Nanobody substitutions against a Strongyloidea C2 domain-containing protein

One isoleucine on a strand of the target is touched by all three CDR loops of the starting nanobody. The target is a C2 domain-containing protein from Strongyloidea, and the sequence shown may be just one domain of it. All structures and binding outcomes here are computed predictions, and none has been measured.

Target: MSHTIEISIAISDLAGVEHLARVNCVLWQNDTESEKNWRHLGTTNAAVVINRSVDFEDKISFKYVFEKAQLIKIDICRLHDGETASGSDDVVGSCIFKVDELIGSFGLQLRRSLL

Starting nanobody: QVQLVESGGGLVQAGGSLRLSCAASGNISGTKVYGWYRQTPGSQRELVATIAYFRFLPAGNTNYVDSVKGRFTISGDNAKNTVYLQMSSLKPEDTAVYYCNLALYKGSTPEASSYWGQGTQVTVSS

The two are predicted to dock like this:
Amino acid sequence: MSHTIEISIAISDLAGVEHLARVNCVLWQNDTESEKNWRHLGTTNAAVVINRSVDFEDKISFKYVFEKAQLIKIDICRLHDGETASGSDDVVGSCIFKVDELIGSFGLQLRRSLL
Amino acid sequence: QVQLVESGGGLVQAGGSLRLSCAASGNISGTKVYGWYRQTPGSQRELVATIAYFRFLPAGNTNYVDSVKGRFTISGDNAKNTVYLQMSSLKPEDTAVYYCNLALYKGSTPEASSYWGQGTQVTVSS
């Protein structure tokens, strides 16, 4: 039995980018328990950083399976002039979380520090 | 399509307090950056304080110009699209027309849709 989950992403205190920089998020999933098996999950549209903060209008959907460990990695990517949501060389922050941590969280909200 | 209505200006003695209000209406979406600006005759309009609202972050991200830190507080009721400027310990140098601004950022474009109120006079007598 699987369920479809939608998540929304926001960032505060983002370091390493200028005011009005454009960023997006690239999401990866790993449901194999091997740290090497990241599969592309989704990519948000770009958004503009204001006062080191940004949120993304896009929602990212994926399947949740109760009996299966699922990890999500979120890479925050700075976009340069003329780029669309694809530049992995420009990762300015990253985080990993377990999907069951989100499902078990108060208010269905999970907060993680970027690395 | 967006209108801003300011209120709360007036005449006050030095050391006194005033609270300005700005109510926004219309089609308001995206990242919302409210700002209070002020202008004296013969000068450019200058920033006083901003408050930025994001969909999924804690209440309002604020910023202030140094000359008002500790004396002025910007706050808001985002559900009502209303922001306030609480001005305390007022000085004659704070005398100006105060304007409310709303800048709306949508998508990836760094240029905002910017809307201004008509201004409210604040006069601080010695």
């Amino acid at each position: 039995m699987s369920h479809t989950i939608e998540i929304s992403i926001a960032i505060s205190d983002l370091a390493g980018v200028e005011h009005l920089a454009r960023v997006n998020c690239v999401l990866w999933q790993n449901d194999t328990e091997s740290e090497k098996n990241w599969r592309h999950l989704g990519t948000t549209n770009a958004a503009v950083v204001i006062n080191r903060s940004v949120d993304f209008e896009d929602k990212i959907s994926f399947k949740y399976v109760f009996e299966k460990a699922q990890l999500i990695k979120i890479d925050i990517c700075r976009l340069h002039d003329g780029e669309t949501a694809s530049g992995s060389d420009d990762v300015v922050g990253s985080c990993i979380f377990k999907v069951d941590e989100l499902i078990g969280s108060f208010g269905l909200q999970l907060r993680r520090s970027l690395l | 399509q967006v209108q801003l209505v300011e209120s709360g200006g007036g005449l006050v003695q030095a050391g006194g307090s005033l609270r300005l209000s700005c109510a926004a209406s219309g089609n308001i979406s995206g990242t919302k950056v409210y700002g209070w600006y002020r202008q004296t005759p013969g000068s450019q309009r200058e920033l006083v304080a901003t408050i930025a609202y994001f969909r999924f972050l804690p209440a309002g991200n604020t910023n202030y110009v140094d000359s008002v830190k500790g004396r002025f507080t910007i706050s808001g009721d985002n559900a009502k699209n209303t922001v306030y400027l609480q001005m305390s310990s007022l000085k004659p140098e704070d005398t100006a027309v105060y304007y409310c601004n709303l800048a709306l950022y949508k998508g990836s474009t760094p240029e905002a849709s910017s809307y201004w109120g008509q201004g409210t006079q604040v006069t601080v007598s010695s």

Numbering runs sequentially along each chain and follows no antibody scheme. The isoleucine is target Ile50, which meets binder Val33 in CDR1, Phe54 in CDR2 and Tyr105 in CDR3. CDR2 also lies against target Ala10 and Asp55, while CDR3 reaches target Arg22 and Ala46. Every substitution is in the binder, and each mutant is built on and compared with the template, the best design up to that point.

The mutant p.Phe56Tyr+p.Ser108Arg ranks better and becomes the template. In CDR2, Tyr56 stays against target Ser8 and Asp55, leaves Ala10 and adds a backbone hydrogen bond to Asp55. In CDR3, Ser108 has a backbone hydrogen bond to target Arg22 and touches Ala46, whereas Arg108 lies against target Asn45 and forms a salt bridge with Asp58. Binder Tyr105 moves from target Leu20 to Val48. A positive charge plausibly suits this acidic stretch, but either substitution could account for the gain.

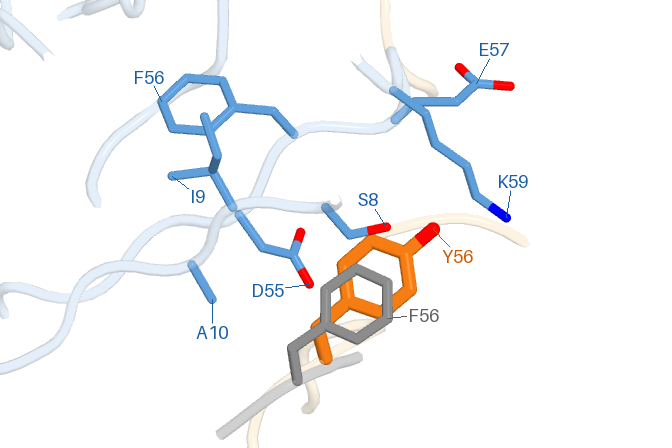
Binder p.Phe56Tyr beside target Ser8, Ala10 and Asp55, with the old side chain gray, the new one orange and target residues blue. The close-ups each come from a single predicted structure, whose polar contacts are dashed; a bond that most other predictions lack is treated as absent in the text.

With p.Thr31Ile, predicted binding is about the same, and the template stands. Threonine and isoleucine alike only graze target Ile50 and Asp55 from CDR1, so the added hydrophobicity seems to find little to cover. Some CDR3 contacts rearrange, to no net benefit.

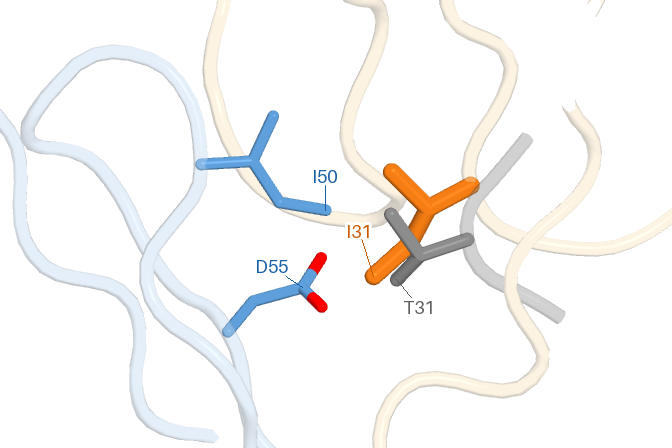
Binder p.Thr31Ile near target Ile50 and Asp55.

For p.Phe54Arg+p.Tyr105Glu+p.Gly107Leu, predicted affinity falls steeply, and the mutant is dropped. The model cannot place it reliably. In the template, Phe54 covers target Ile50, Ser53, Val54 and Asp55, Tyr105 covers Val48 and Ile50, and Gly107 in CDR3 brushes Asn45 and Glu57. Replacing both rings with charged groups probably strips hydrophobic cover from target Ile50, though the leucine may also contribute.

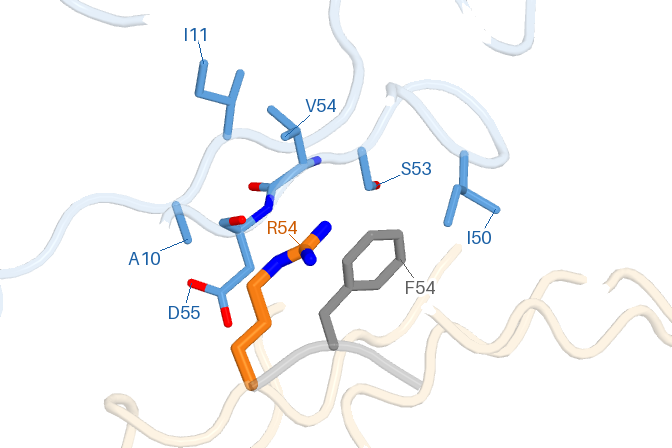
Binder p.Phe54Arg with target Ile50, Ser53, Val54 and Asp55.

The calculation favors p.Thr31Ile+p.Tyr53Phe+p.Pro110Leu, which is the next template. Ile31 remains marginal, and binder position 53 in CDR2 makes no lasting contact with the target, whichever ring it carries. The clearest change is in CDR3, where Pro110 touches only target Arg22 but Leu110 spreads over Ala46, Ala47 and Val48 as well. Binder Arg108 also settles against target Glu57. A branched aliphatic side chain suits that nonpolar patch, so leucine is the likeliest contributor, although it is not tested alone.

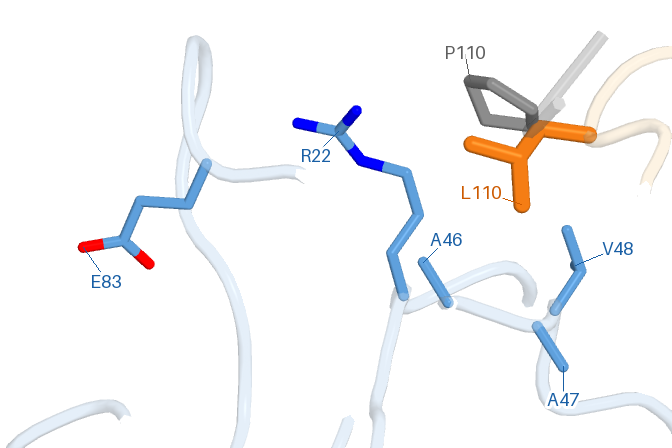
Binder p.Pro110Leu with target Arg22, Ala46, Ala47 and Val48.

Next, p.Thr109Gln ranks better and is carried into the template. Neither threonine nor glutamine at this CDR3 position stays in touch with the target, so the contacts do not explain the improvement.

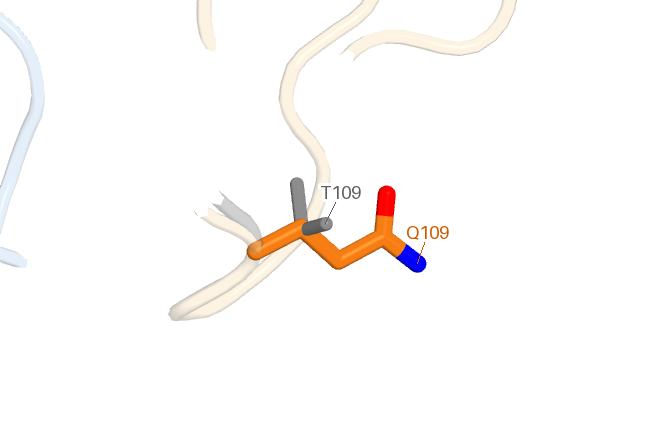
Binder p.Thr109Gln, with no target residue near enough to draw.

By the model, p.Phe54Leu+p.Gly107Ala is much less likely to bind, so neither substitution is kept. Leu54 retains target Ser53, Val54 and Asp55 but no longer reaches Ile50, and binder Arg55 loses its packing against target Asp55 and its salt bridge to Glu57. Ala107, like glycine, hardly meets target Glu57, yet binder Arg108 leaves target Asn45 and gains a backbone hydrogen bond to Glu57. Leucine may be too small to replace the ring, but both loops are disturbed.

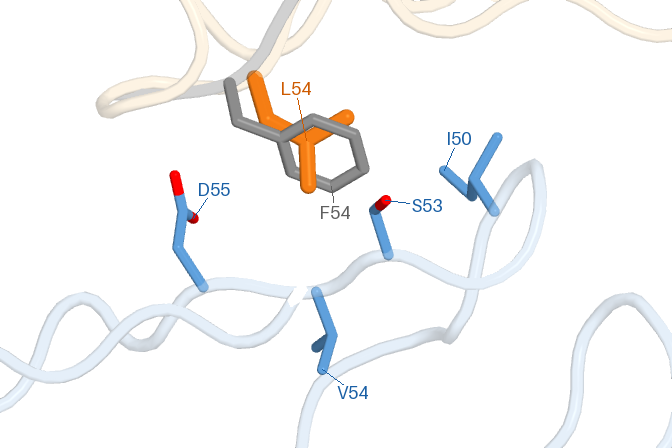
Binder p.Phe54Leu with target Ile50, Ser53, Val54 and Asp55.

Predicted binding is far weaker for p.Tyr56Asn+p.Leu57Trp+p.Gly107Lys, which is set aside. Asn56 keeps the backbone hydrogen bond to target Asp55 and adds another hydrogen bond there, but gives up Ser8. Trp57 in CDR2, for all its bulk, rests on target Ala10 just as leucine does. Lys107 lies against target Glu57, while binder Arg108 trades its packing on Asn45 and Glu57 for a backbone hydrogen bond to the latter. The lost packing may outweigh the new polar contacts.

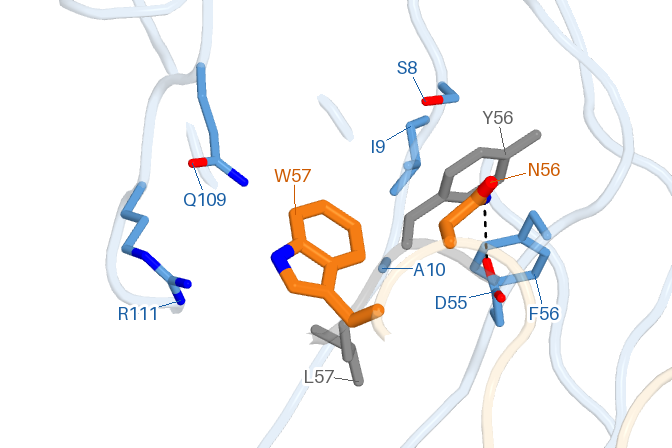
Binder p.Tyr56Asn+p.Leu57Trp with target Ser8, Ala10 and Asp55.

The pair p.Phe54Tyr+p.Leu110Asp ranks far worse and is discarded. No dependable pose emerges. Aspartate brings a charge to the patch at target Ala46, Ala47 and Val48 that leucine covers, and tyrosine adds a hydroxyl to the ring that sits by target Ile50 and Val54. Either could be costly to bury, and their effects cannot be separated.

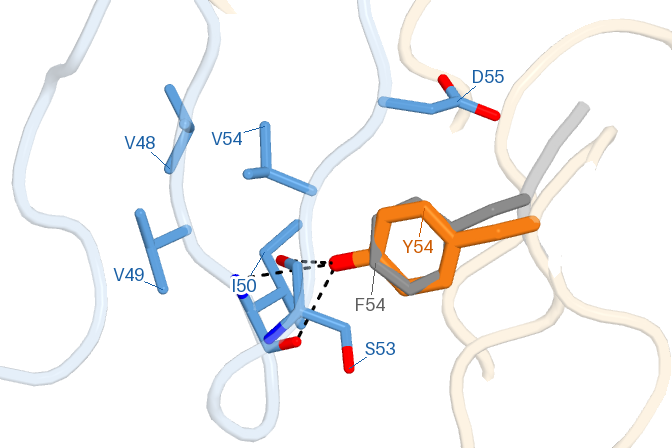
Binder p.Phe54Tyr with target Ile50, Ser53, Val54 and Asp55.

The mutant p.Val33Ala+p.Arg108Lys+p.Leu110Trp is strongly disfavored by the calculation, leaving the template in place. Its pose is too uncertain to read. Alanine shortens a side chain that touches target Ile50, lysine removes the guanidinium group paired with target Asp58, and tryptophan may be too large for the leucine's place by target Val48. All are conceivable causes.

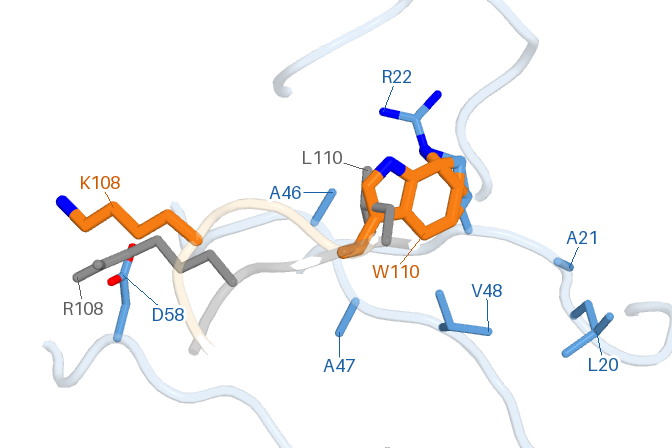
Binder p.Arg108Lys+p.Leu110Trp with target Arg22, Ala46, Val48 and Asp58.

With p.Ala52Val+p.Phe54Val+p.Tyr105His, predicted affinity falls sharply, and the mutant is not retained. The binder shifts on the target. In CDR2, Val52 packs against target Asn51, which alanine only skims, and binder Val54 exchanges target Ile50 and Val54 for Ser12. His105 holds target Ile50 but loses Val48. Binder Ile31 moves onto target Ile50, Ser53 and Val54, while binder Val33 leaves Ile50 and the hydrogen bonds from binder Thr50 to target Asn51 and binder Arg55 to target Asp55 disappear. The larger rings may be what holds the template's orientation.

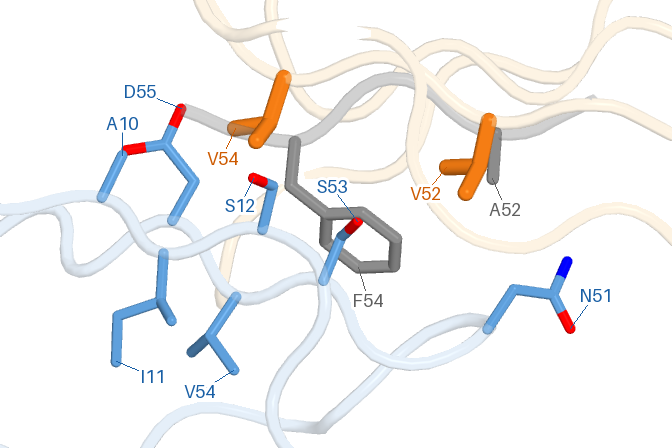
Binder p.Ala52Val+p.Phe54Val with target Ser12, Asn51, Ser53 and Asp55, the old binder laid onto the new pose.

The double substitution p.Arg108Ser+p.Leu110Ser ranks much worse and goes no further. Ser108 touches target Ala46 in place of Asn45, Glu57 and the Asp58 salt bridge, and Ser110 keeps only target Arg22. Hydrogen bonding around target Asn51 also changes. The serines appear to cost CDR3 both its charge pairing and much of its hydrophobic grip.

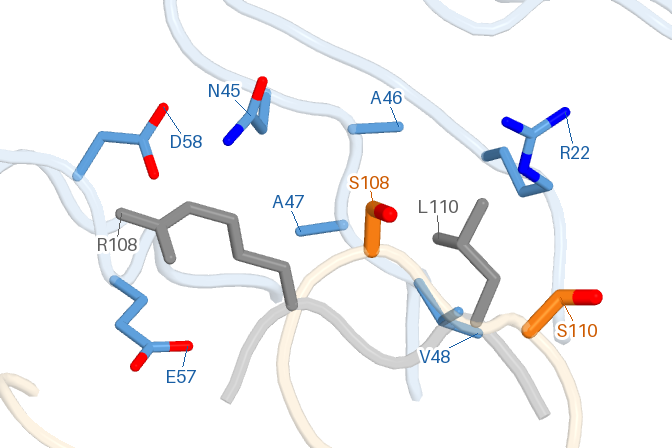
Binder p.Arg108Ser+p.Leu110Ser with target Arg22, Ala46, Val48 and Asp58.

For p.Gly107Arg, predicted binding is weaker, so glycine stays. Arginine forms a salt bridge with target Glu57, which glycine scarcely reaches. However, binder Arg108 loses its packing on target Asn45 and Glu57 and takes up a backbone hydrogen bond to Glu57. Arg108 also leaves Asn45 in the Ala107 and Lys107 mutants, suggesting that even a small side chain here unsettles the loop.

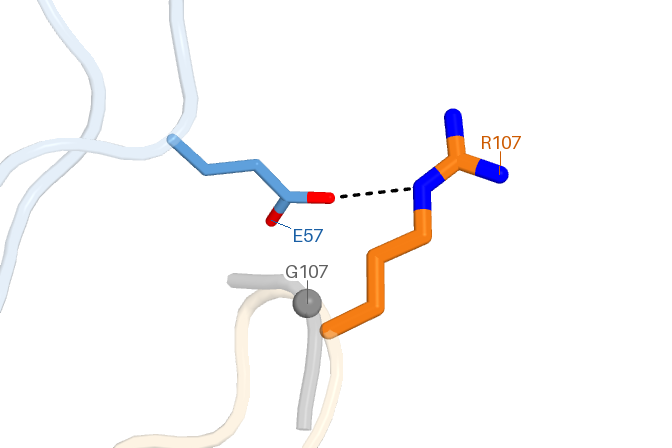
Binder p.Gly107Arg beside target Glu57.

The model rates p.Tyr105Val+p.Leu110Glu far less likely to bind, and the template is unchanged. It finds no trustworthy pose. Binder Tyr105 and Leu110 both cover target Val48, so shrinking one and charging the other probably leaves that surface without a good hydrophobic partner.

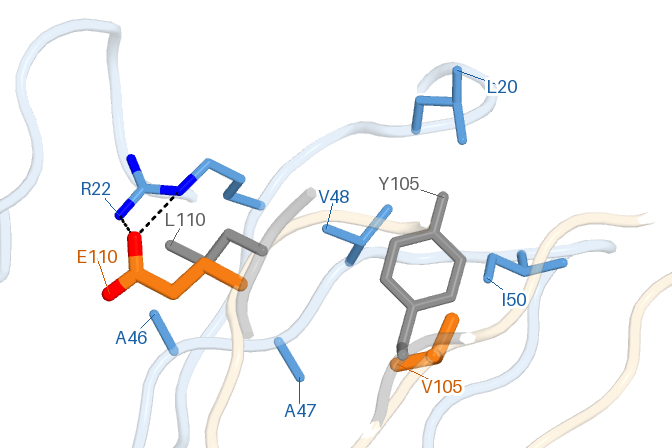
Binder p.Tyr105Val+p.Leu110Glu with target Arg22, Ala46, Val48 and Ile50.

The single substitution p.Leu57Phe ranks worse, and leucine is kept. Phenylalanine extends from target Ala10 to Ile11 and Ser12, and binder Tyr56 gains a hydrogen bond to target Ser8 and packing on Ala10. These added contacts do not explain the decline, and they show that a broader interface need not rank higher.

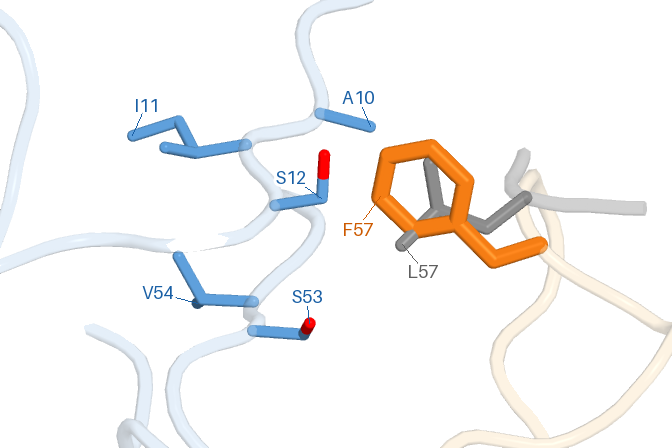
Binder p.Leu57Phe with target Ala10, Ile11 and Ser12.

With p.Leu110Lys, predicted affinity falls a long way, and the substitution is rejected. Lysine keeps target Arg22 and forms a salt bridge with Asp81, but abandons Ala46, Ala47 and Val48. Binder Thr50 and framework Asn61 lose hydrogen bonds to target Asn51, and binder Arg55 loses its salt bridge to target Glu57. Because only position 110 changes, this is the clearest sign that its hydrophobic packing matters more than a new ion pair.

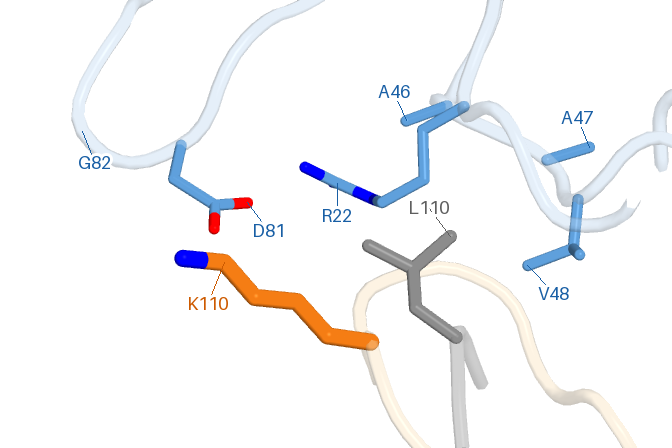
Binder p.Leu110Lys with target Arg22, Ala46, Val48 and Asp81.

The best design overall is p.Thr31Ile+p.Tyr53Phe+p.Phe56Tyr+p.Ser108Arg+p.Thr109Gln+p.Pro110Leu. It ranks far better than the start, with moderate confidence in its predicted interface.

Final nanobody: QVQLVESGGGLVQAGGSLRLSCAASGNISGIKVYGWYRQTPGSQRELVATIAFFRYLPAGNTNYVDSVKGRFTISGDNAKNTVYLQMSSLKPEDTAVYYCNLALYKGRQLEASSYWGQGTQVTVSS

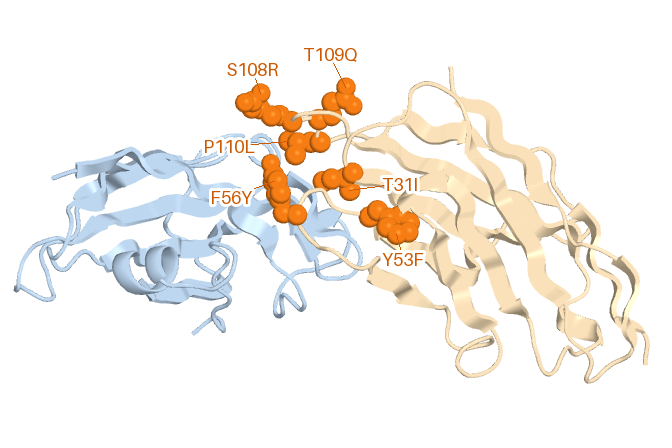
The whole final complex, with the target pale blue, the binder pale orange and side chains that differ from the start as orange spheres.

The predictions favor hydrophobic cover along the target from Ala46 to Ile50, with polar contacts alongside. Binder Leu110 is best supported, as a medium aliphatic side chain over target Ala46, Ala47 and Val48. Binder Phe54 and Tyr105 supply rings around target Ile50, joined by Val33, although these positions are only ever changed in combination. The favored designs meet the target's acidic Asp55, Glu57 and Asp58 with binder Arg55 and Arg108, add a backbone hydrogen bond to Asp55 from binder Tyr56, and hydrogen-bond to target Asn51 through binder Thr50 and Asn61. The calculation also prefers glycine at binder position 107, leucine over an aromatic ring at 57 and, for no evident reason, glutamine at 109. It argues against charged or small polar residues at 110, smaller or more polar replacements for the rings at 54 and 105, and salt bridges gained at the expense of existing packing.